# Recognizing a Helical, Acid-Rich Surface: An Antibody Fv Against a TfoX/Sxy Family Protein

The target is a TfoX/Sxy family protein from a Candidatus Methanofastidiosa archaeon, and the binder is an antibody Fv, a paired heavy and light variable domain. Structures and binding outcomes alike are computed from modelled interfaces; nothing here has been measured.

Target sequence: MSWNKSPPELIELFADLNEPFECERKKMFGYPVCYVNGNMFTGLYEDKIIIRLSNEEKEEALSKKELFGPFESMGKTMKQYVTIIDPLTKERSFIASWLNKSFEYTKSLPPKEKKKG

Starting Fv, heavy then light chain: VH: DVQLQESGPSLVKPSQTLSLTCSVTGDSITSGYWSWIRKFPGNRLEYMGYVGSSRRPYYNPSLKSRISITRDTSKNQYYLDLNSVTTEDTATYYCANRGFKYWGQGTLVTVSA VL: DIVLTQSPATLSVTPGNSVSLSCRASQSVDNMLHWYQQKSHESPRLLIKAFGKRVSGIPSRFSGSGSGTDFTLSINSVETEDFGMYFCQQQAVYPYTFGGGTKLEIK

Predicted complex (target, then binder):
């Protein structure tokens, strides 16, 4: 089965809300994703926003089951990430706040080496 | 290296339609949001709206059905149409990109009989 | 619409001194507040983005702080090129709105 494309409105919202963050903007399986210091902090997956969080922040997010869910891909739970559910229905500032938490946490991680040219 | 430039009339009569063009170089208007902002005499700024890649514009409710923001991707331009203008629409009009990092120079439009 | 109130309306300062410009929102905008500089006959220049993030190329003497309803733009050691108008803008709720501005002028 092919990957479901993100709604155009979500792609626009995602790009808009990530404008404040200095990050590398790439594509992964056709989805927009953002990296800081070689580590991915956020991206789109189908109709959801994925964010990388500390264990403490992940536990807080997942306790709010109407707002967040686990990130599962290729039969595995990606334990460092959560998904923001139905992001087009959420307040802009809600999403932006969690993007900033994700950005600051991921920025604090050890840098990964980038592939050369 | 993104550049935006407004063009259009500097004088419009009441009840007519104000039509402006923003020409964009250094980026494609098929991605992101492309906005119009105006500055009234007395330094009050008003966000007018945008057109985005989803082809669904957003318009400030204060302008209701008077405003239309459209684009022409083959010319890499986007447009403002403001209908039924009054002297209260006299302002400097700016186009700007999504991040508001790049602005045009602004064009003063005077609405006068 | 969210009203942004900037104070003072005019701030006179001797170059070399530091200043703080205030922006207060009528309701919470969380961290979605931006700051612009506008000099005479120029278009607005973005200085500070949401979450107090300074735009690349803006001097480090500019900084933004605050969240919720109370925000501050700080300019350490004001330089002569810093004189002009300063506007805040919220992007939490459409329509985006701007403050009325603070004029920074030489004392």
């Amino acid at each position: 089965m092919s990957w479901n494309k993100s709604p155009p409105e979500l792609i626009e919202l995602f790009a808009d809300l990530n404008e404040p963050f200095e990050c590398e903007r790439k594509k992964m399986f056709g989805y927009p994703v953002c990296y800081v210091n070689g580590n991915m902090f956020t991206g789109l997956y189908e109709d959801k926003i994925i964010i990388r969080l500390s264990n403490e922040e992940k536990e807080e997010a997942l306790s709010k089951k109407e707002l967040f869910g686990p990130f599962e891909s290729m039969g595995k739970t990606m334990k460092q990430y959560v998904t923001i559910i139905d992001p087009l229905t959420k307040e802009r500032s809600f999403i932006a706040s969690w993007l900033n938490k994700s950005f600051e946490y991921t920025k604090s991680l050890p840098p990964k080496e980038k592939k050369k040219g | 290296d993104v550049q935006l430039q407004e063009s259009g009339p500097s004088l419009v009569k009441p009840s007519q339609t104000l039509s402006l063009t923003c020409s964009v170089t250094g980026d494609s208007i098929t991605s992101g949001y492309w906005s119009w902002i105006r500055k009234f005499p007395g330094n009050r700024l008003e966000y007018m709206g945008y057109v985005g890649s989803s082809r669904r514009p957003y318009y400030n409710p204060s302008l209701k059905s008077r405003i239309s923001i459209t684009r022409d991707t083959s010319k890499n331009q986007y447009y403002l149409d403001l209908n039924s203008v009054t002297t209260e629409d006299t302002a400097t009009y700016y186009c700007a990109n999504r991040g508001f990092k790049y602005w045009g120079q602004g064009t003063l439009v005077t609405v006068s009989a | 619409d969210i009203v942004l109130t900037q104070s003072p309306a005019t701030l006179s300062v001797t170059p070399g001194n530091s200043v703080s410009l205030s922006c207060r929102a009528s309701q919470s905008v969380d961290n979605m507040l931006h700051w612009y500089q506008q000099k005479s006959h120029e278009s607005p220049r973005l200085l500070i983005k949401a979450f107090g993030k300074r735009v690349s190329g803006i001097p480090s003497r500019f900084s933004g702080s605050g969240s919720g309803t109370d925000f501050t733009l700080s300019i350490n050691s004001v330089e002569t090129e810093d004189f002009g108008m300063y506007f805040c803008q919220q992007q939490a709720v459409y329509p985006y709105t701007f403050g009325g501005g603070t004029k920074l002028e030489i004392k």

Binder residues carry the prefix H: or L: and are numbered sequentially along each chain; residues without a prefix belong to the target. The Fv sits on two helical stretches of the target, residues 8 to 19 and 92 to 104, and on the loop residues Pro20 and Phe21. The heavy chain covers the acidic first stretch. H:Ser53 and H:Ser54 hydrogen-bond to Glu12, H:Tyr33 lies against Asp16, and H:Arg56 and H:Arg98 form salt bridges with Glu9 and Glu19. The light chain covers the rest. L:Phe51 fills a patch made by Phe21, Ala96, Ser97 and Asn100, L:Lys53 reaches Asn100 and Glu104, L:Asp30 bonds to Ser93, and L:Gln91 and L:Tyr96 meet Arg92. This design is the first template.

## Mutant 1: light-chain position 96

The change is phenylalanine in place of L:Tyr96, in CDR-L3. It is predicted to strengthen binding, and it becomes the template. The tyrosine both hydrogen-bonds to Arg92 and stacks its bulk against it; the phenylalanine keeps only the packing. H:Arg98 also loses its salt bridge with Glu19. The listed contacts therefore shrink and do not explain the gain, though they suggest that an aromatic ring is enough beside Arg92 without the hydroxyl.

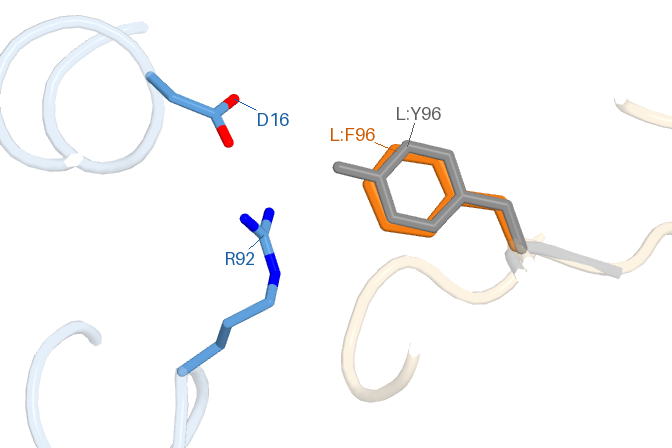
L:Tyr96 (gray) and its phenylalanine replacement (orange) near target residues Asp16 and Arg92 (blue). The close-ups each come from a single predicted structure, whose polar contacts are dashed; the text follows the consensus of the predictions, so the two can differ.

## Mutant 2: light-chain positions 51 and 94

Two changes come together: histidine in place of L:Phe51, in CDR-L2, and arginine in place of L:Tyr94, in CDR-L3. The calculation strongly disfavors the pair, and the template stands. In the template, L:Phe51 packs against Phe21, Ala96, Ser97 and Asn100, while L:Tyr94 packs against Arg92. The model finds no reliable placement for the mutant, so its new contacts cannot be described. A likely problem is charge, since arginine at position 94 would face the positive Arg92, but the two changes cannot be separated.

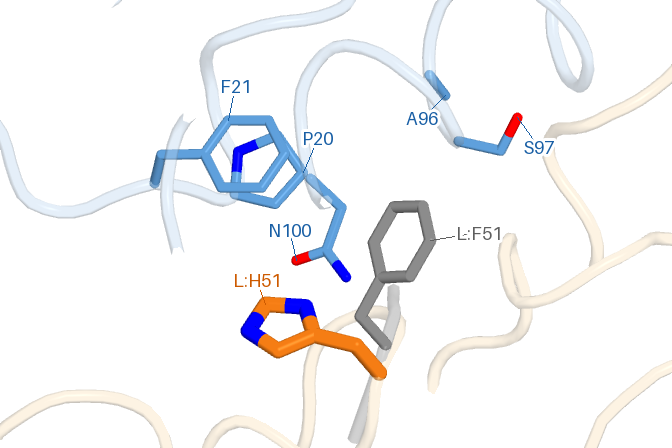
Histidine in place of L:Phe51, laid onto the earlier design's pose, near target residues Pro20, Phe21, Ala96, Ser97 and Asn100.

## Mutant 3: heavy-chain position 53 and light-chain position 30

Here isoleucine takes the place of H:Ser53, in CDR-H2, and leucine that of L:Asp30, in CDR-L1. Binding is predicted to weaken greatly, so the template is kept. H:Ser53 hydrogen-bonds to Glu12 through both backbone and side chain; H:Ile53 merely rests against it. L:Asp30 bonds to Ser93, and L:Leu30 keeps the packing alone. H:Arg56 also lets go of Glu9, although H:Arg98 gains a salt bridge with Asp16. The probable cause is the loss of polar partners at polar target residues, with no way to divide the blame.

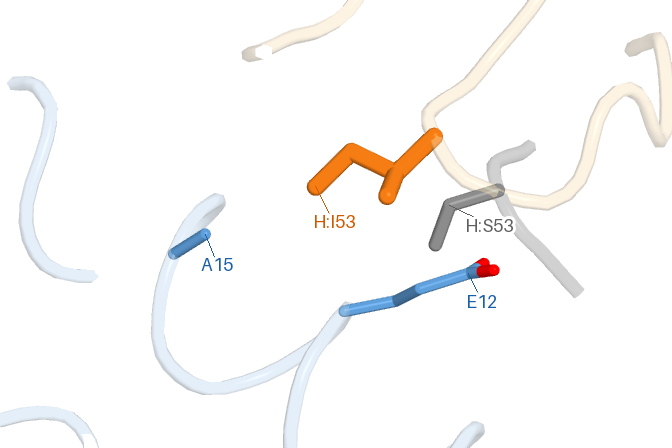
Isoleucine in place of H:Ser53, near target residues Glu12 and Ala15.

## Mutant 4: heavy-chain position 56 and light-chain positions 32 and 93

This mutant combines tyrosine in place of H:Arg56, in CDR-H2, leucine in place of L:Met32, in CDR-L1, and lysine in place of L:Val93, in CDR-L3. It is strongly disfavored by the calculation, and the template does not change. H:Arg56 forms a salt bridge with Glu9, L:Met32 packs on Ser93 and Ala96, and L:Val93 has no lasting contact. The modelled pose is too uncertain to show what replaces them. Tyrosine cannot supply the positive charge that meets Glu9, which may contribute.

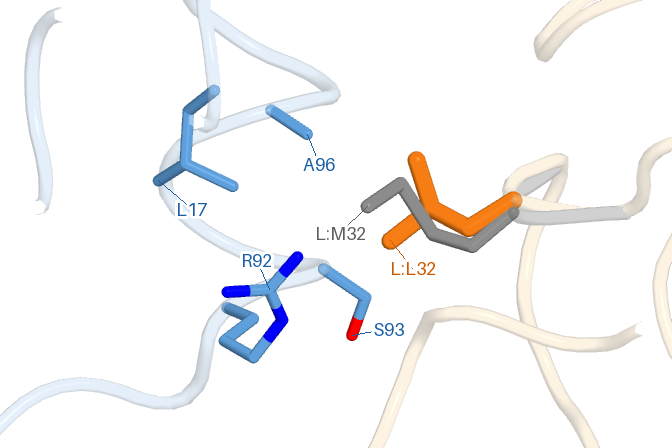
Leucine in place of L:Met32, laid onto the earlier design's pose, near target residues Leu17, Arg92, Ser93 and Ala96.

## Mutant 5: heavy-chain positions 33 and 52 and light-chain position 94

The changes are tryptophan in place of H:Tyr33, in CDR-H1, glutamate in place of H:Gly52, in CDR-H2, and leucine in place of L:Tyr94, in CDR-L3. Together they are predicted to diminish binding severely, and the template stays. H:Tyr33 lies against Glu12 and Asp16, H:Gly52 just grazes Glu12, and L:Tyr94 packs on Arg92. No dependable pose emerges for the mutant. Placing a glutamate close to Glu12 invites repulsion between like charges, a plausible but unisolated cause.

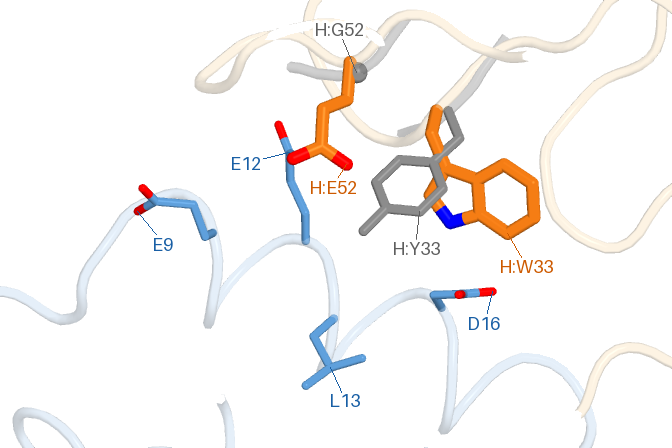
Tryptophan in place of H:Tyr33 and glutamate in place of H:Gly52, laid onto the earlier design's pose, near target residues Glu9, Glu12, Leu13 and Asp16.

## Mutant 6: heavy-chain position 98 and light-chain position 92

Isoleucine replaces H:Arg98, in CDR-H3, and aspartate replaces L:Ala92, in CDR-L3. The calculation disfavors this mutant by a wide margin; the template remains. H:Arg98 packs on Ala15 and Asp16, and L:Ala92 makes only slight contact with Arg92. The mutant's own contacts cannot be read with any confidence. Isoleucine removes a positive charge from an acidic surface, which probably hurts, though the partner change may matter too.

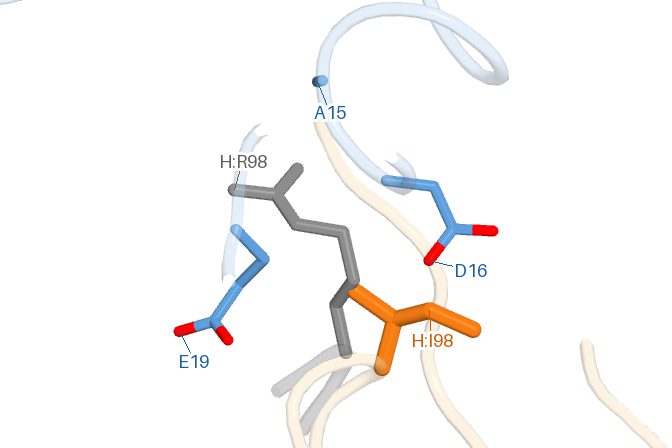
Isoleucine in place of H:Arg98, laid onto the earlier design's pose, near target residues Ala15, Asp16 and Glu19.

## Mutant 7: heavy-chain position 54 and light-chain position 30

Asparagine stands in place of H:Ser54, in CDR-H2, and arginine in place of L:Asp30, in CDR-L1. Binding is predicted to be far weaker, and the template is retained. H:Ser54 hydrogen-bonds to Glu12 through backbone and side chain, and L:Asp30 bonds to Ser93. The model does not settle on a pose for the mutant. Asparagine is still polar but larger than serine, so size may be the difficulty there; the arginine could equally be responsible.

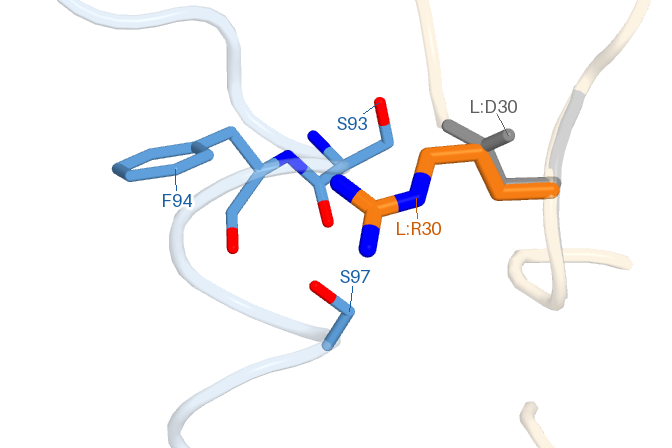
Arginine in place of L:Asp30, laid onto the earlier design's pose, near target residues Ser93, Phe94 and Ser97.

## Mutant 8: heavy-chain position 33 and light-chain positions 29 and 91

Three changes arrive at once: arginine in place of H:Tyr33, in CDR-H1, isoleucine in place of L:Val29, in CDR-L1, and aspartate in place of L:Gln91, in CDR-L3. The calculation favors the combination, which becomes the template. H:Tyr33 only packs on Glu12 and Asp16, whereas H:Arg33 forms salt bridges with both, despite lying near the like-charged Arg92. L:Asp91 keeps the backbone hydrogen bond to Arg92 and adds a salt bridge. L:Ile29, like the valine, has no steady contact. Opposite charges at two places likely help, but no single change can claim the gain.

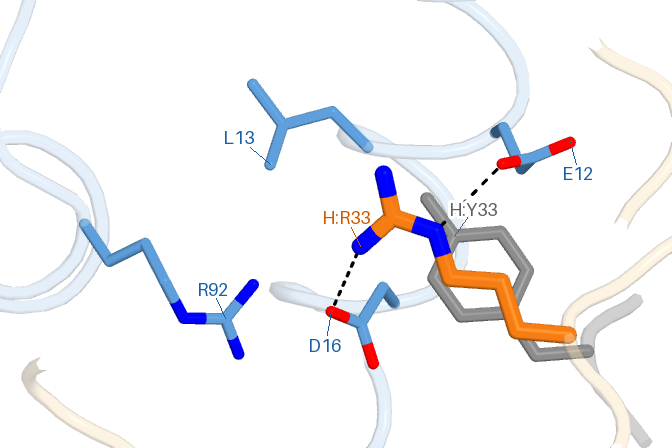
Arginine in place of H:Tyr33, near target residues Glu12, Leu13, Asp16 and Arg92.

## Mutant 9: light-chain positions 50, 51 and 91

Glutamate replaces L:Ala50 and methionine replaces L:Phe51, both in CDR-L2, while isoleucine replaces L:Asp91, in CDR-L3. The mutant is predicted to bind much more weakly, and the template holds. L:Ala50 packs on Pro20, L:Phe51 fills its patch around Ala96, and L:Asp91 pairs with Arg92. The modelled arrangement is too unsure to interpret. Isoleucine cannot offer the charge that balances Arg92, one likely fault among three changes.

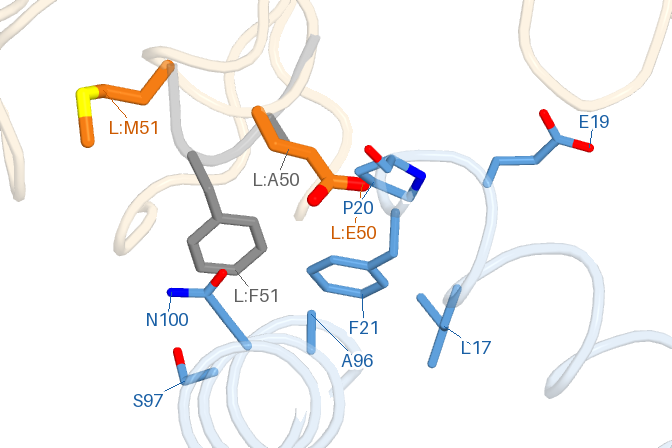
Methionine in place of L:Phe51 and glutamate in place of L:Ala50, laid onto the earlier design's pose, near target residues Leu17, Glu19, Pro20, Phe21, Ala96, Ser97 and Asn100.

## Mutant 10: light-chain position 53

A single change puts arginine in place of L:Lys53, in CDR-L2. Predicted binding is about the same, and the template is not replaced. Both side chains pack on Phe21 and Phe103, hydrogen-bond to Asn100 and form a salt bridge with Glu104; arginine also touches Pro20. The near-identical result fits the swap of one long, positively charged side chain for another.

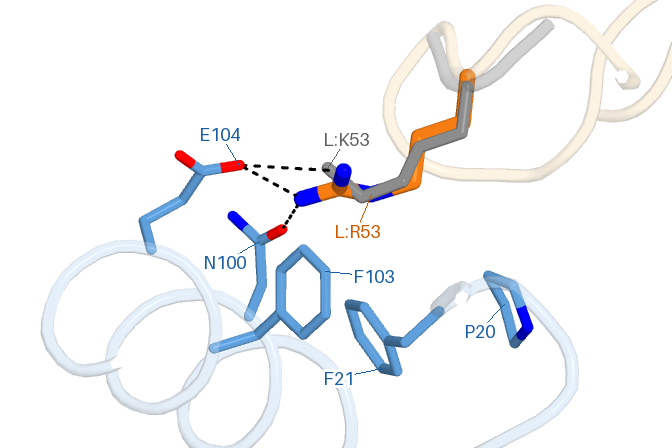
Arginine in place of L:Lys53, near target residues Pro20, Phe21, Asn100, Phe103 and Glu104.

## Mutant 11: light-chain position 51

Tyrosine replaces L:Phe51, in CDR-L2, with nothing else altered. The change is predicted to weaken binding, and the template stays. L:Tyr51 still packs on Ala96, Ser97 and Asn100 and gains a hydrogen bond to the backbone of Ser97, but it loses Phe21. The extra hydroxyl apparently does not repay the lost contact between aromatic residues.

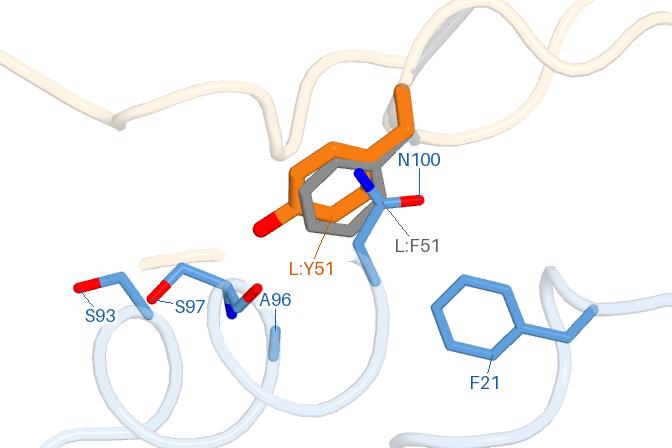
Tyrosine in place of L:Phe51, near target residues Phe21, Ser93, Ala96, Ser97 and Asn100.

## Mutant 12: heavy-chain positions 54 and 99 and light-chain position 96

Leucine replaces H:Ser54, in CDR-H2, aspartate replaces H:Gly99, in CDR-H3, and tryptophan replaces L:Phe96, in CDR-L3. The calculation disfavors the trio heavily, leaving the template in place. H:Ser54 loses its hydrogen bonds to Glu12, and H:Leu54 packs on Pro8 instead. H:Asp99 comes close to the like-charged Glu19, L:Trp96 hardly meets Arg92, and H:Arg33 releases Glu12. Lost polar contacts and acid facing acid are the likely causes, in unknown proportion.

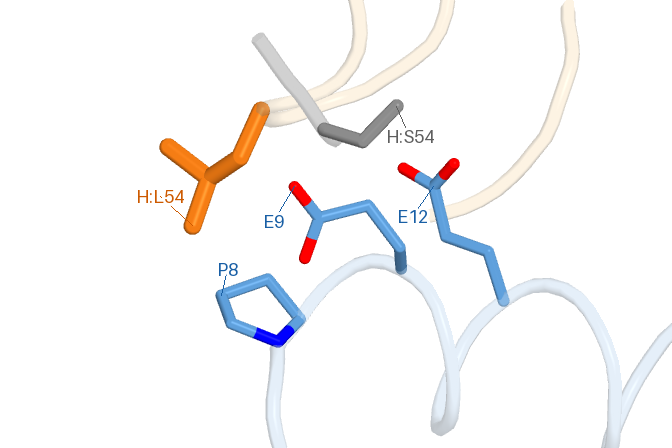
Leucine in place of H:Ser54, near target residues Pro8, Glu9 and Glu12.

## Mutant 13: light-chain positions 30 and 53

Glycine takes the place of L:Asp30, in CDR-L1, and tyrosine that of L:Lys53, in CDR-L2. The pair is predicted to boost binding and becomes the template. L:Gly30 gives up the hydrogen bond to Ser93. L:Tyr53 packs on Pro20, Phe21 and Phe103 and hydrogen-bonds to Asn100 and Glu104, in place of the lysine's salt bridge with Glu104. H:Arg33 loses its contact with Glu12. An aromatic ring among Pro20, Phe21 and Phe103 may well help, but the glycine's share is unknown.

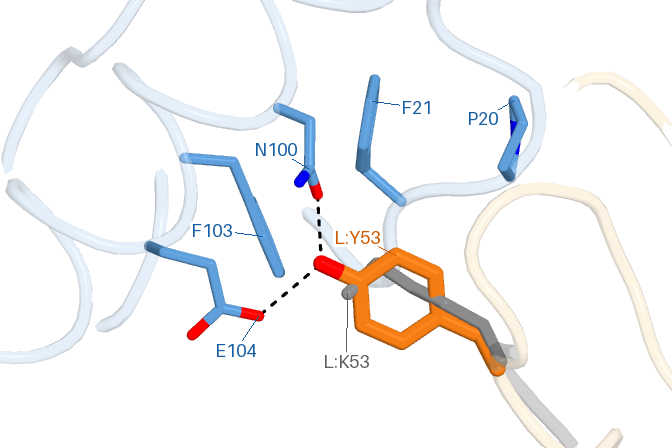
Tyrosine in place of L:Lys53, near target residues Pro20, Phe21, Asn100, Phe103 and Glu104.

## Mutant 14: light-chain positions 29, 32 and 53

Valine replaces L:Ile29 and leucine replaces L:Met32, both in CDR-L1, and arginine replaces L:Tyr53, in CDR-L2. Binding is predicted to weaken, so the template is unchanged. The first two positions keep the same contacts. L:Arg53 retains its neighbors and exchanges the hydrogen bond to Glu104 for a salt bridge, while H:Arg33 regains Glu12. These contacts do not account for the loss; the missing aromatic ring at position 53 is one possibility.

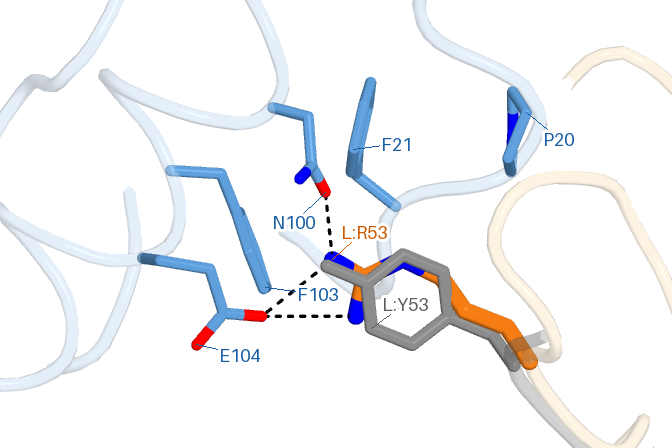
Arginine in place of L:Tyr53, near target residues Pro20, Phe21, Asn100, Phe103 and Glu104.

## Mutant 15: heavy-chain position 30

Serine replaces H:Thr30, in CDR-H1. Predicted binding is essentially unchanged, and the template is kept. Neither side chain has a steady contact with the target, which suits a small polar swap of little consequence.

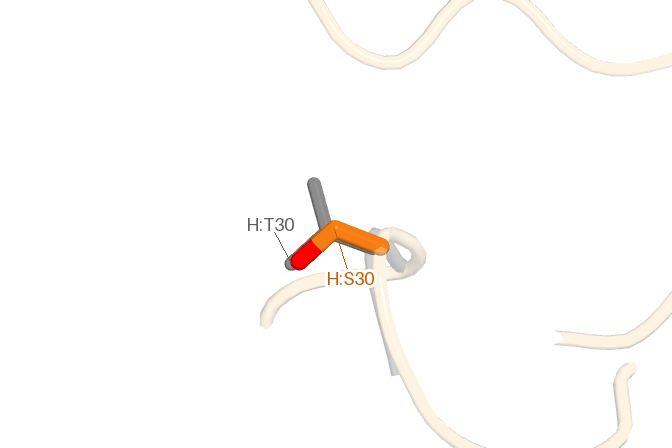
Serine in place of H:Thr30, with no target residue close enough to be drawn.

## Mutant 16: light-chain positions 51, 53 and 96

Leucine replaces both L:Phe51 and L:Tyr53, in CDR-L2, and serine replaces L:Phe96, in CDR-L3. The calculation disfavors this mutant very strongly; the template stands. The template's three rings pack on the Phe21 and Ala96 patch, on Pro20 and Phe103, and on Arg92. The mutant has no trustworthy pose. Losing three aromatic side chains together is the probable reason, without showing which matters most.

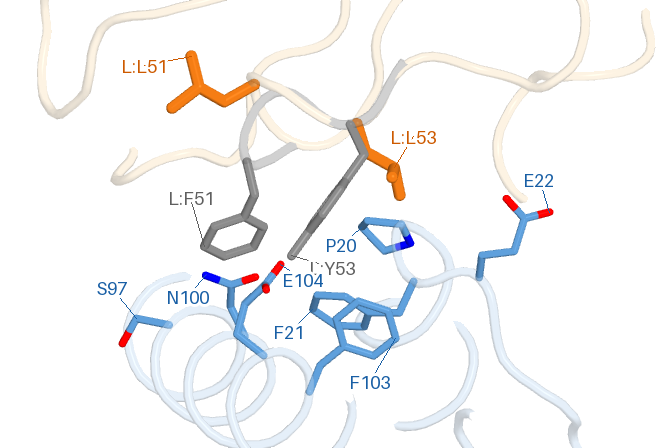
Leucine in place of L:Tyr53 and L:Phe51, laid onto the earlier design's pose, near target residues Pro20, Phe21, Glu22, Ser97, Asn100, Phe103 and Glu104.

## Mutant 17: heavy-chain position 56 and light-chain position 53

Tyrosine replaces H:Arg56, in CDR-H2, and arginine replaces L:Tyr53, in CDR-L2. The two are predicted to diminish binding, and the template is not displaced. H:Arg56 has no steady contact in this template, and H:Tyr56 only brushes Glu9. L:Arg53 again trades a hydrogen bond to Glu104 for a salt bridge, and H:Arg33 regains Glu12. The contacts leave the loss unexplained, though losing the ring at position 53 may matter.

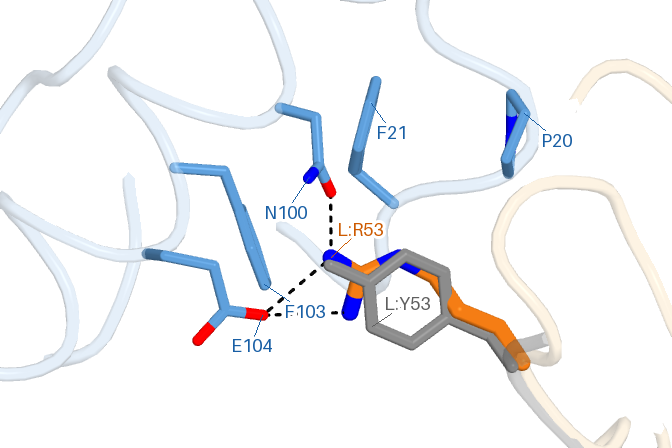
Arginine in place of L:Tyr53, near target residues Pro20, Phe21, Asn100, Phe103 and Glu104.

## The best design

The template from mutant 13 remains the best, and its predicted binding is far stronger than that of the starting Fv. It carries H:Arg33, L:Ile29, L:Gly30, L:Tyr53, L:Asp91 and L:Phe96.

Final Fv, heavy then light chain: VH: DVQLQESGPSLVKPSQTLSLTCSVTGDSITSGRWSWIRKFPGNRLEYMGYVGSSRRPYYNPSLKSRISITRDTSKNQYYLDLNSVTTEDTATYYCANRGFKYWGQGTLVTVSA VL: DIVLTQSPATLSVTPGNSVSLSCRASQSIGNMLHWYQQKSHESPRLLIKAFGYRVSGIPSRFSGSGSGTDFTLSINSVETEDFGMYFCQQDAVYPFTFGGGTKLEIK

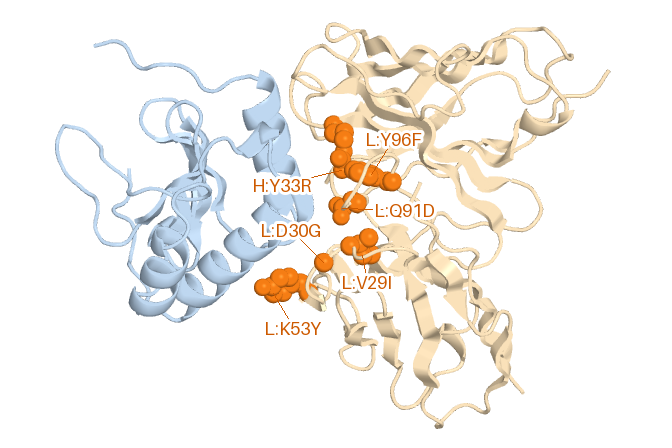
The whole final complex, with the target in pale blue, the binder in pale orange and the side chains that differ from the start as orange spheres.

## What this target wants from a binder

The predictions favor a heavy chain that answers acid with base. H:Arg98 and H:Arg33 both form salt bridges with Asp16 in the final model, and the mutants lacking either arginine's charge after it is in place, or adding acid nearby, fare badly, always in company with other changes. At H:53 and H:54, small serines bonded to Glu12 are favored; isoleucine, asparagine and leucine appear only in losing combinations.

On the light chain, position 51 wants phenylalanine. Tyrosine alone is predicted to be worse, and histidine, methionine and leucine all fall in poor combinations. Position 53 favors tyrosine over arginine or leucine, although its gain came with L:Gly30. Position 96 favors phenylalanine, the one improvement seen in isolation, and position 91 probably favors an acid to meet Arg92.

Best avoided are acids beside Glu12 or Glu19, extra positive charge facing Arg92 from the light chain, and the loss of aromatic rings around Phe21. Contact lists alone are an imperfect guide, since some favored changes lose hydrogen bonds and some disfavored ones gain salt bridges.